The target is the bacterial [ribosomal protein bS18]-alanine N-acetyltransferase.

Target sequence: MMNNHGFTGVIIRPMETDDLPKVLDIEKQSFPIPWTYDMFCDELTRNKYARYFILEKDKEIIGYLGLWHKETSFHITNIAITEKFRREGYGGKLLKFVEKIGTTYKIEKISLEVRKSNYMAQNMYKKYGYRTKRIWKNYYREEREDALVMEKKLY

Starting minibinder: MKDKRELAKEILNKYAFYYGLGEEAEKLEEEGFSEEEIDEIIELIIELGYEEAKKEGKEEIWLALHSR

Predicted complex (target, then binder):
Amino acid sequence: MMNNHGFTGVIIRPMETDDLPKVLDIEKQSFPIPWTYDMFCDELTRNKYARYFILEKDKEIIGYLGLWHKETSFHITNIAITEKFRREGYGGKLLKFVEKIGTTYKIEKISLEVRKSNYMAQNMYKKYGYRTKRIWKNYYREEREDALVMEKKLY
Amino acid sequence: MKDKRELAKEILNKYAFYYGLGEEAEKLEEEGFSEEEIDEIIELIIELGYEEAKKEGKEEIWLALHSR
């Protein structure tokens, strides 16, 4: 598949264990408590529900997305773009990719959690049709911060 | 109250990893729990899971899983 649909040199492909050194670099710059190599490796090799993807630009890994697929639902577990390429539309490209494969697998809804304080991510999700469904109080333990549960229906 | 804590423990023990509290909340709603009751049960699941992880020396793993 050519990636000429508006993004030259951009592809999205399945994540492999050989990708993990670069994924971990992005992870550490993206989250206050990063996943470890073993946690990613377990997700890739032991979780039959997990689907993980790499976003490449000009053969450089610049981001990734993880989800789990159970029956008719996707739940996004991870989404990250390396700092240099943030706010250039690549997060939206990953969200559109999830929607495209969701249509192929006849998914009824896509869900995620996002920090109440992360207005930028919330606005991106709203732009792509996600709505707040629930609030989990004190979900983020160290900060005692609420999570918004956001959902997009595809059916 | 005691029913909510026991239910939270049962849900916590059923899953080795917290795959999606949204699915559990939907099941509770179908069983007739109110939104407030569901919120209390979810908060108990999170707190009990953290306490169990601390006792087992797995606090760092638990925090990483719930930091997204």

All structures here are computed, and every binding outcome is a prediction from a modelled interface rather than a measurement.

Step 1 is L65D. The binder's Leu65, in helix 4, packs against target Trp35 and Met39. As far as binding goes, the mutation is predicted to be neutral, and the baseline stays. Asp65 hydrogen-bonds to Trp35, perhaps offsetting the lost packing and the loss of binder Ala64's backbone hydrogen bond to that residue.

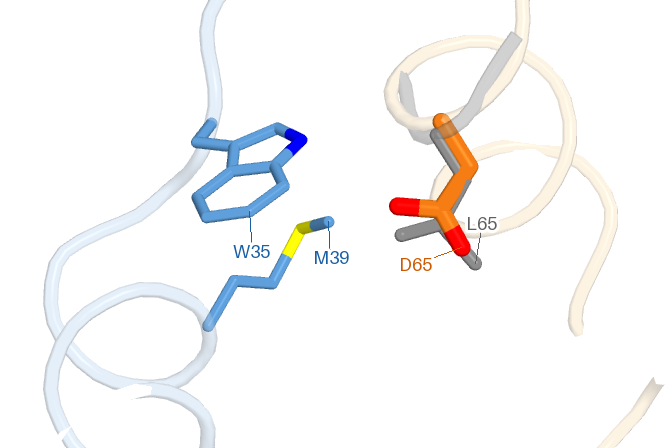
L65D beside target Trp35 and Met39, with the old side chain in gray, the new one in orange and target residues in blue. Only one of the repeated predictions is pictured each time, with dashes for its possible hydrogen bonds; some don't hold up in repeat predictions, and the text doesn't count them.

Step 2 is A64I. Binder Ala64 rests on target Met39, and its backbone hydrogen-bonds to Trp35. The mutation makes predicted binding weaker. No reliable pose emerges, so crowding by the branched side chain is only a guess.

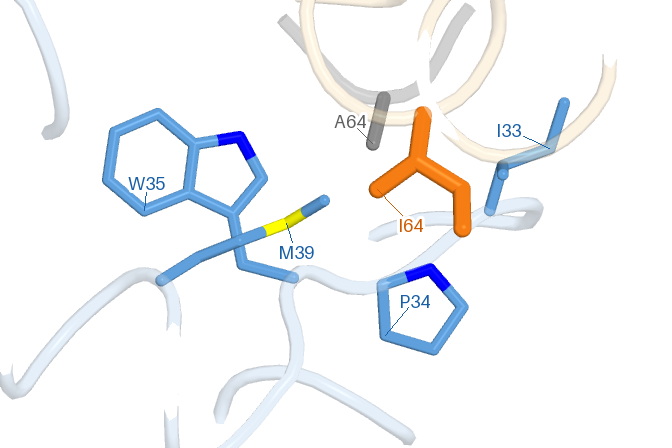
A64I with target Ile33, Pro34, Trp35 and Met39.

Step 3, Y50W/A64S, changes the same alanine along with binder Tyr50, which lies against target Arg141 from helix 3. This binder is predicted to underperform the baseline. Its placement is again uncertain, and either mutation could be responsible.

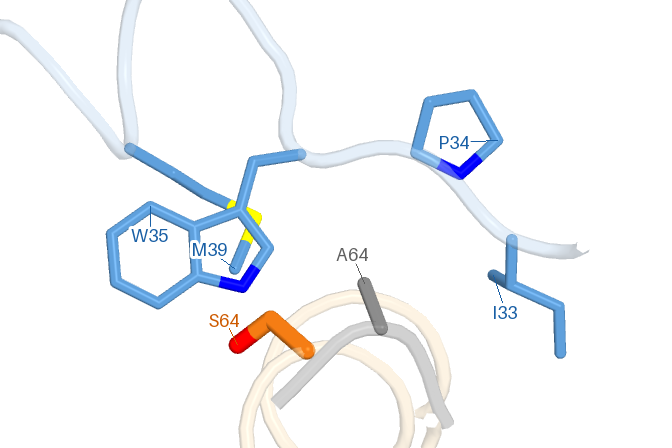
A64S laid onto the earlier design's pose, with target Ile33, Pro34, Trp35 and Met39.

Step 4 is L63Y. Binder Leu63, in helix 4, contacts target Ile33 and Glu142. The predicted effect is strongly detrimental. There is no trustworthy pose to inspect, but a rigid aromatic ring may not fit where leucine does.

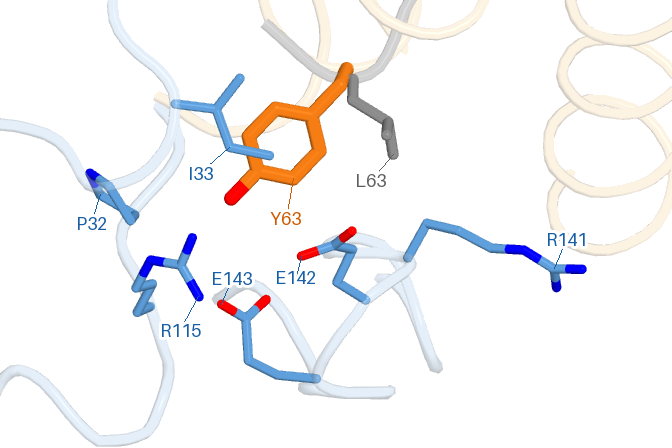
L63Y laid onto the earlier design's pose, near target Ile33, Arg141 and Glu142.

Step 5, Y19D/L63I, changes that leucine and binder Tyr19, a loop residue touching target Tyr49. Predicted binding is about the same, so neither mutation is kept. Asp19 forms a salt bridge with target Lys70, while binder Trp62 loses contact with Arg141. Ile63 keeps both of leucine's partners, suggesting that a similar aliphatic side chain serves here.

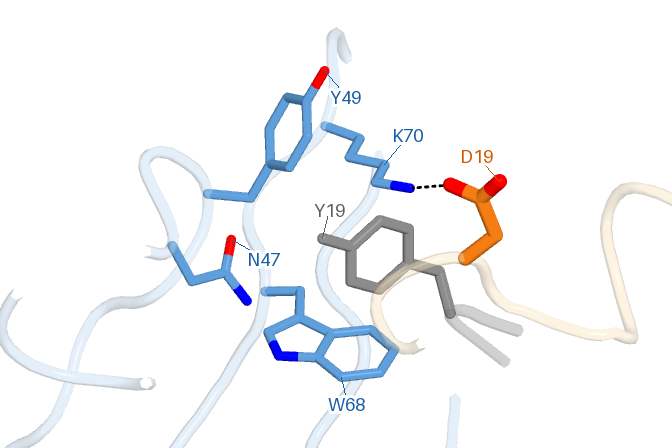
Y19D with target Asn47, Tyr49, Trp68 and Lys70.

Step 6 is Y18R. Binder Tyr18 sits in the loop after helix 1 and has no consistent contact with the target. This binder is predicted to outperform the baseline, and replaces it. Arg18 forms salt bridges with target Asp42 and Glu43 and lies against Trp68. Its long, positive side chain probably helps by reaching an acidic patch that tyrosine leaves unused.

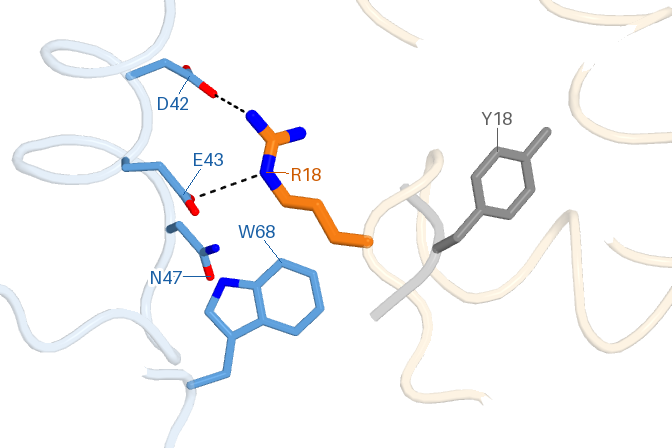
Y18R with target Asp42, Glu43, Asn47 and Trp68.

Step 7 is G20Y/E23W. Binder Gly20, in the same loop, only grazes target Lys70, while Glu23 in helix 2 rests against it. The pair is predicted to be highly beneficial and becomes the baseline. Tyr20 spreads over target Trp68, His75, Ser111, Glu113 and Val149. Trp23 packs against Trp68, Lys70 and Ser73, hydrogen-bonding to the serine. Binder Tyr19 gains a hydrogen bond to Lys70, though binder Glu26 loses a salt bridge to Lys133. The rings likely help by covering a largely vacant stretch of the target's strands, but their shares cannot be separated.

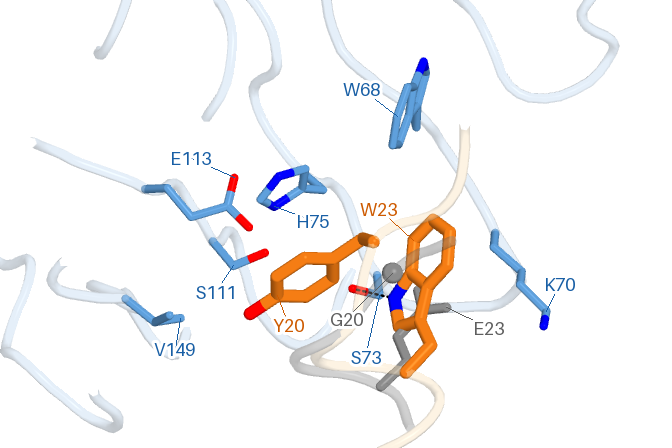
G20Y/E23W with target Trp68, Lys70, Ser73, His75, Ser111, Glu113 and Val149.

Step 8 is E26D. Binder Glu26, in helix 2, pairs with target Lys109 but sits near the like charge of Glu151. The mutation leaves predicted binding essentially unchanged and is not kept. Asp26 adds salt bridges to target Lys133 and Arg134 while remaining near Glu151. These extra charge pairs seem to count for little, perhaps because water competes for them.

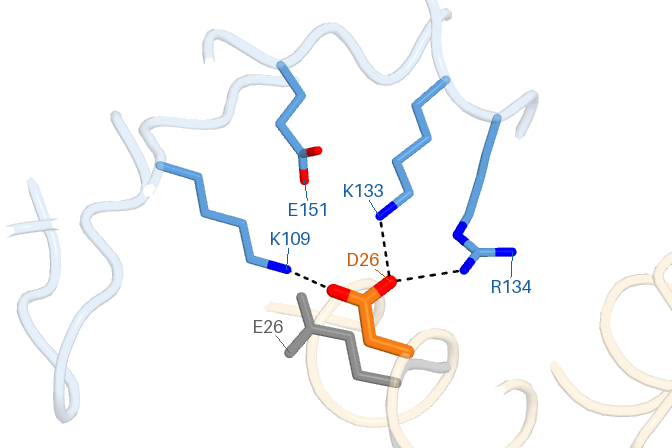
E26D with target Lys109, Lys133, Arg134 and Glu151.

Step 9 is Y15H/L65W. Binder Tyr15, in helix 1, makes no lasting target contact, and Leu65 lies on target Trp35 and Met39. This binder is predicted to outperform the baseline, and both mutations carry forward. His15 also stays off the target, while Trp65 keeps leucine's partners and reaches target Glu43 and Trp68. Binder Tyr20 gains a hydrogen bond to Ser111, and Trp23 trades its bond to Ser73 for packing on His75. The broader ring at 65 is a plausible source of the gain, although it is not tested alone.

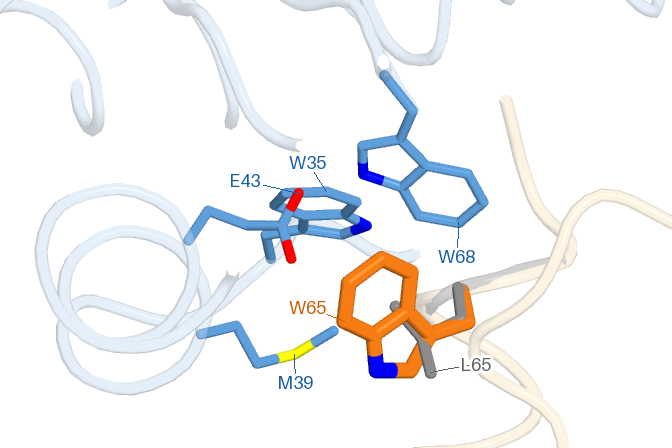
L65W with target Trp35, Met39, Glu43 and Trp68.

Step 10 is E43D/R68N. Binder Glu43, in helix 3, touches target Lys137. The binder's terminal Arg68 forms a salt bridge with target Glu27, packs against Phe31 and Trp35, and hydrogen-bonds to Asn78 and the Ile33 backbone, while its own backbone bonds to Tyr140. The pair is predicted to be detrimental. Asp43 hardly reaches Lys137. Asn68 keeps the aromatic packing and the Tyr140 bond, but has only a hydrogen bond to Glu27 and loses the bonds to Ile33 and Asn78. Reduced reach at either position, or the lost positive charge, could explain the decline.

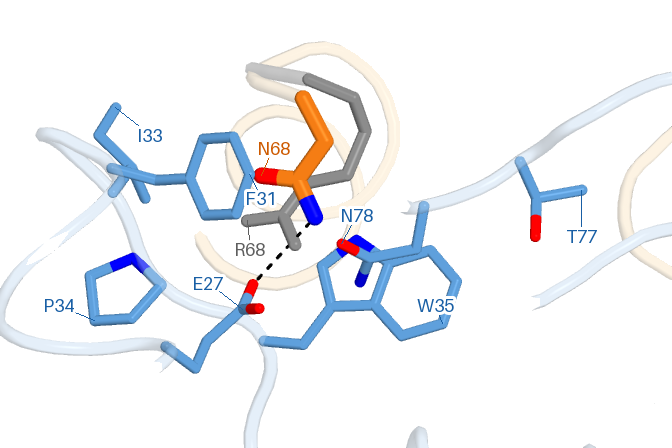
R68N with target Glu27, Phe31, Ile33, Trp35 and Asn78.

Step 11 is S67M. Binder Ser67, in the tail, hydrogen-bonds to the backbone of target Ile33. The mutation makes predicted binding much weaker. Met67 packs against Ile33 and Glu143 but cannot replace the hydroxyl's bond, and binder Arg68 also loses its bond to Ile33. A small polar residue appears to hold the tail in place against this target loop.

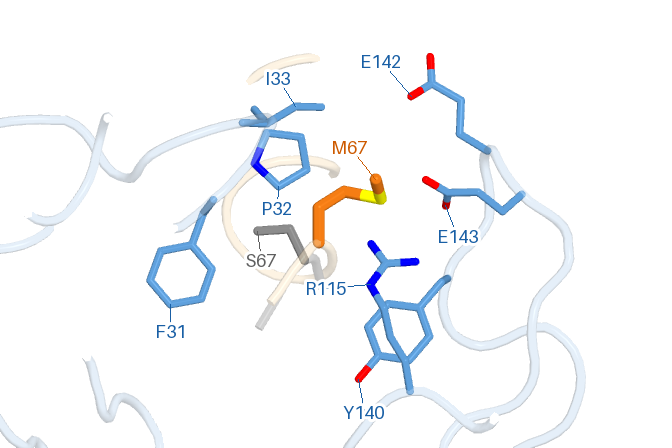
S67M with target Ile33, Arg115, Tyr140 and Glu143.

Step 12 is Y20E/A64K. Binder Tyr20 covers the target patch from Trp68 to Val149 and bonds to Ser111, while Ala64 sits against Trp35 and Met39. This binder is predicted to underperform the baseline. Glu20 hydrogen-bonds to target His75, but covers less surface and brings a negative charge near Glu113. Lys64 keeps the backbone bond to Trp35 and gains one to the Pro34 backbone, while binder Leu63 loses Ile33. Charge repulsion, lost aromatic packing and bulk at 64 may all contribute.

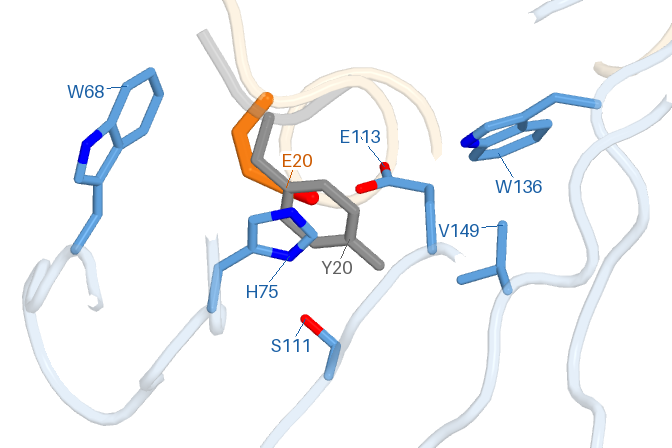
Y20E with target Trp68, His75, Ser111, Glu113 and Val149.

Step 13, L21F/E29L, alters binder helix 2, where Leu21 contacts target Trp136 and Glu29 pairs with Arg134. For predicted binding the combination is neutral, and the baseline stands. Phe21 adds contact with target Tyr139, whereas Leu29 gives up the salt bridge and scarcely meets Arg134. A gain and a loss may cancel, or neither may matter much.

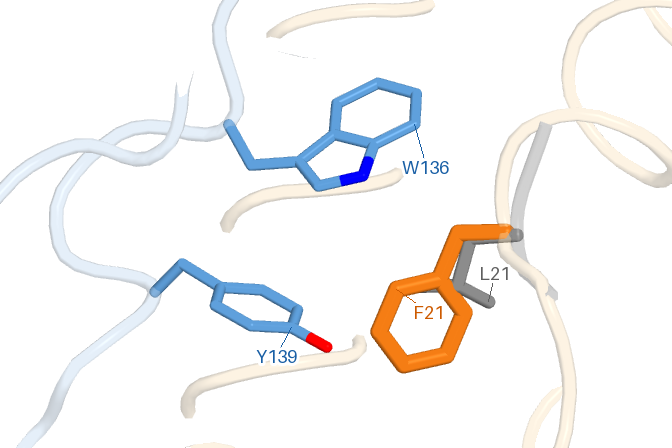
L21F with target Trp136 and Tyr139.

Step 14 is Y19E/A64W. Binder Tyr19 hydrogen-bonds to target Lys70, and Ala64 nestles against Trp35 and Met39. The pair makes predicted binding far weaker. Glu19 only brushes target Trp68 and Lys70, and binder Arg18 loses its salt bridge to Asp42. Trp64 touches target Ile33, Thr36 and Met39 and keeps the backbone bond to Trp35. Every variant that enlarges Ala64 has fared worse, which suggests a tight site, though only A64I isolates the position.

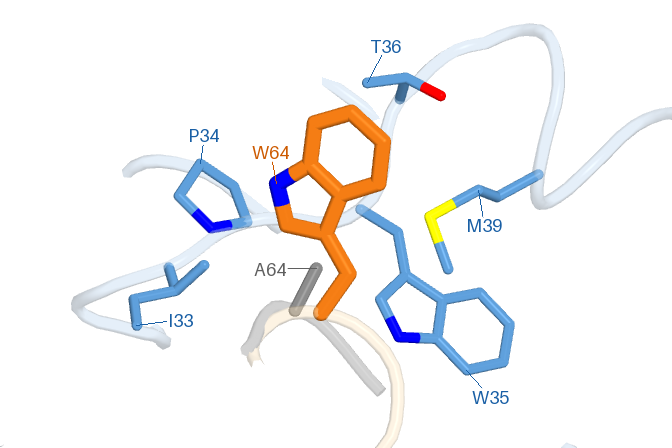
A64W with target Ile33, Trp35, Thr36 and Met39.

Step 15 is L21N/I46A. Binder Leu21 lies on target Trp136, and Ile46 in helix 3 packs against both Trp136 and Tyr139. This binder is predicted to underperform the baseline. Asn21 still touches Trp136, but Ala46 has no stable target contact. These aromatic rings probably favor substantial nonpolar partners, and both mutations reduce that cover.

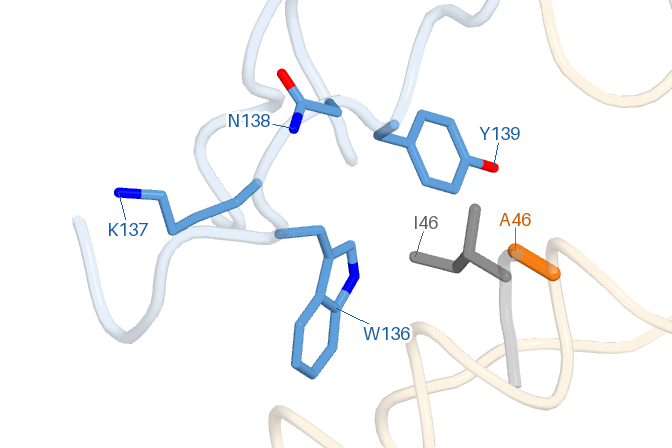
I46A with target Trp136, Lys137, Asn138 and Tyr139.

Step 16 is L63E. Binder Leu63 sits against target Ile33 and Glu142. The mutation is predicted to be detrimental. Glu63 keeps Ile33 but loses Glu142, plausibly because the two acids repel. Together with the tyrosine and isoleucine variants, this points to a preference for a medium-sized aliphatic residue.

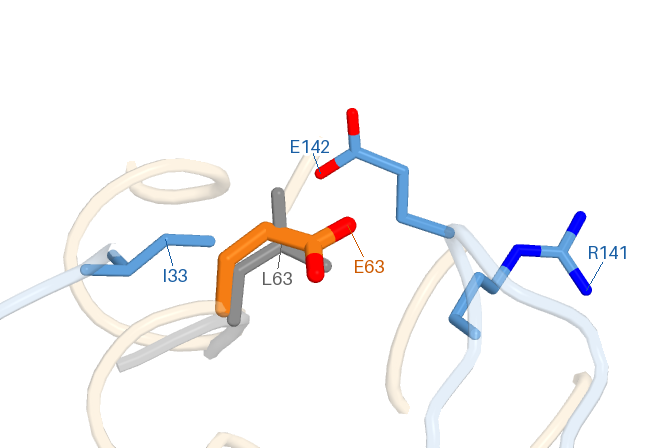
L63E with target Ile33, Arg141 and Glu142.

Step 17 is G22S. Binder Gly22, in helix 2, makes only faint contact with target Trp136. The mutation makes predicted binding weaker. Ser22 lightly touches target His75, Ser111, Trp136 and Val149, while binder Tyr20 loses its packing on Ser111 and Glu113 and Tyr19 loses its bond to Lys70. Even a small side chain here seems to dislodge the neighboring loop.

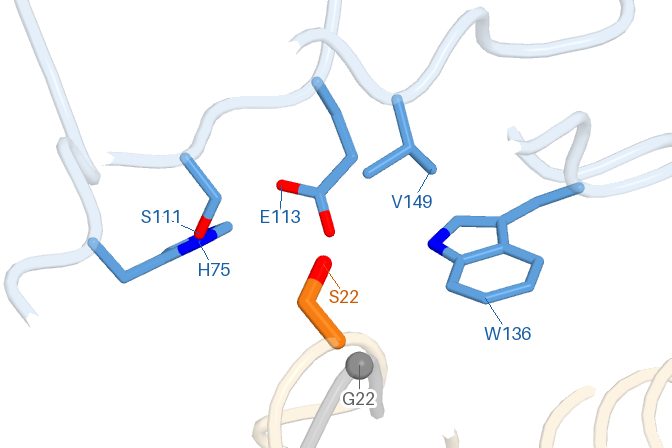
G22S with target His75, Ser111, Glu113, Trp136 and Val149.

Step 18 is A64V/R68D. Binder Ala64 lies against target Trp35 and Met39, and Arg68 holds its network around target Glu27. This binder is predicted to fall far short of the baseline. The pose shifts: Val64 now meets target Tyr139, Asp68 bonds to Asn118, and the original contacts of both positions disappear. An acid facing Glu27 and extra bulk at 64 could each drive the move.

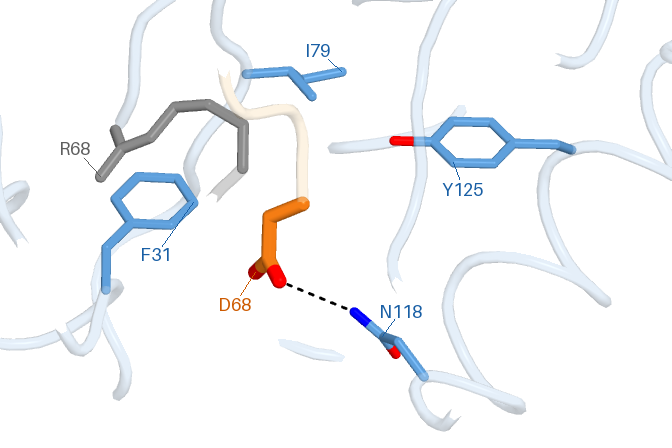
R68D with the old binder laid onto the new pose, near target Phe31, Ile79, Asn118 and Tyr125.

The best design is the baseline from step 9, carrying Y15H/Y18R/G20Y/E23W/L65W. Its interface is modelled with confidence, and it is predicted to bind far better than the starting binder.

Final sequence: MKDKRELAKEILNKHAFRYYLGWEAEKLEEEGFSEEEIDEIIELIIELGYEEAKKEGKEEIWLAWHSR

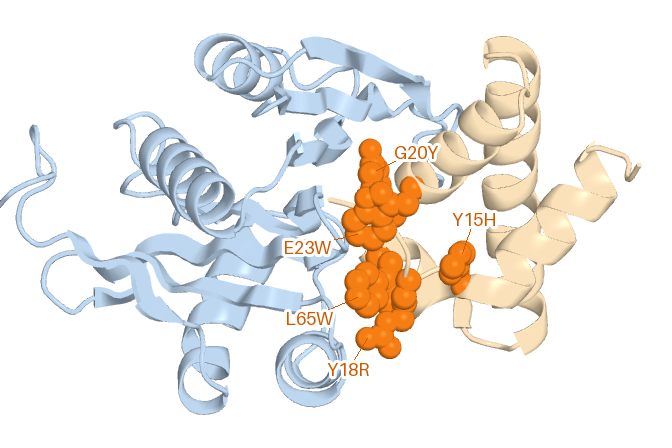
The final complex, with the target in pale blue, the binder in pale orange and side chains that differ from the start as orange spheres.

Against this target, the predictions favor aromatic residues at binder positions 20 and 23, covering the strands around target Trp68 and His75, and arginine at 18 facing target Asp42 and Glu43. They favor keeping glycine at binder 22 and nonpolar side chains at 21 and 46 against target Trp136 and Tyr139. Near the binder's C-terminus, they favor leucine or isoleucine at 63, alanine at 64 and probably tryptophan at 65 over target Trp35 and Met39. Serine at binder 67 secures the target's Ile33 backbone, and arginine at 68 supplies the length and charge to engage target Glu27.

The predictions disfavor added bulk at binder positions 22, 64 and 67, and tyrosine or glutamate at 63. Acids at 20 and 68 also look unfavorable, though both appear only alongside a change at 64. Extra salt bridges around binder position 26 bring no clear predicted gain.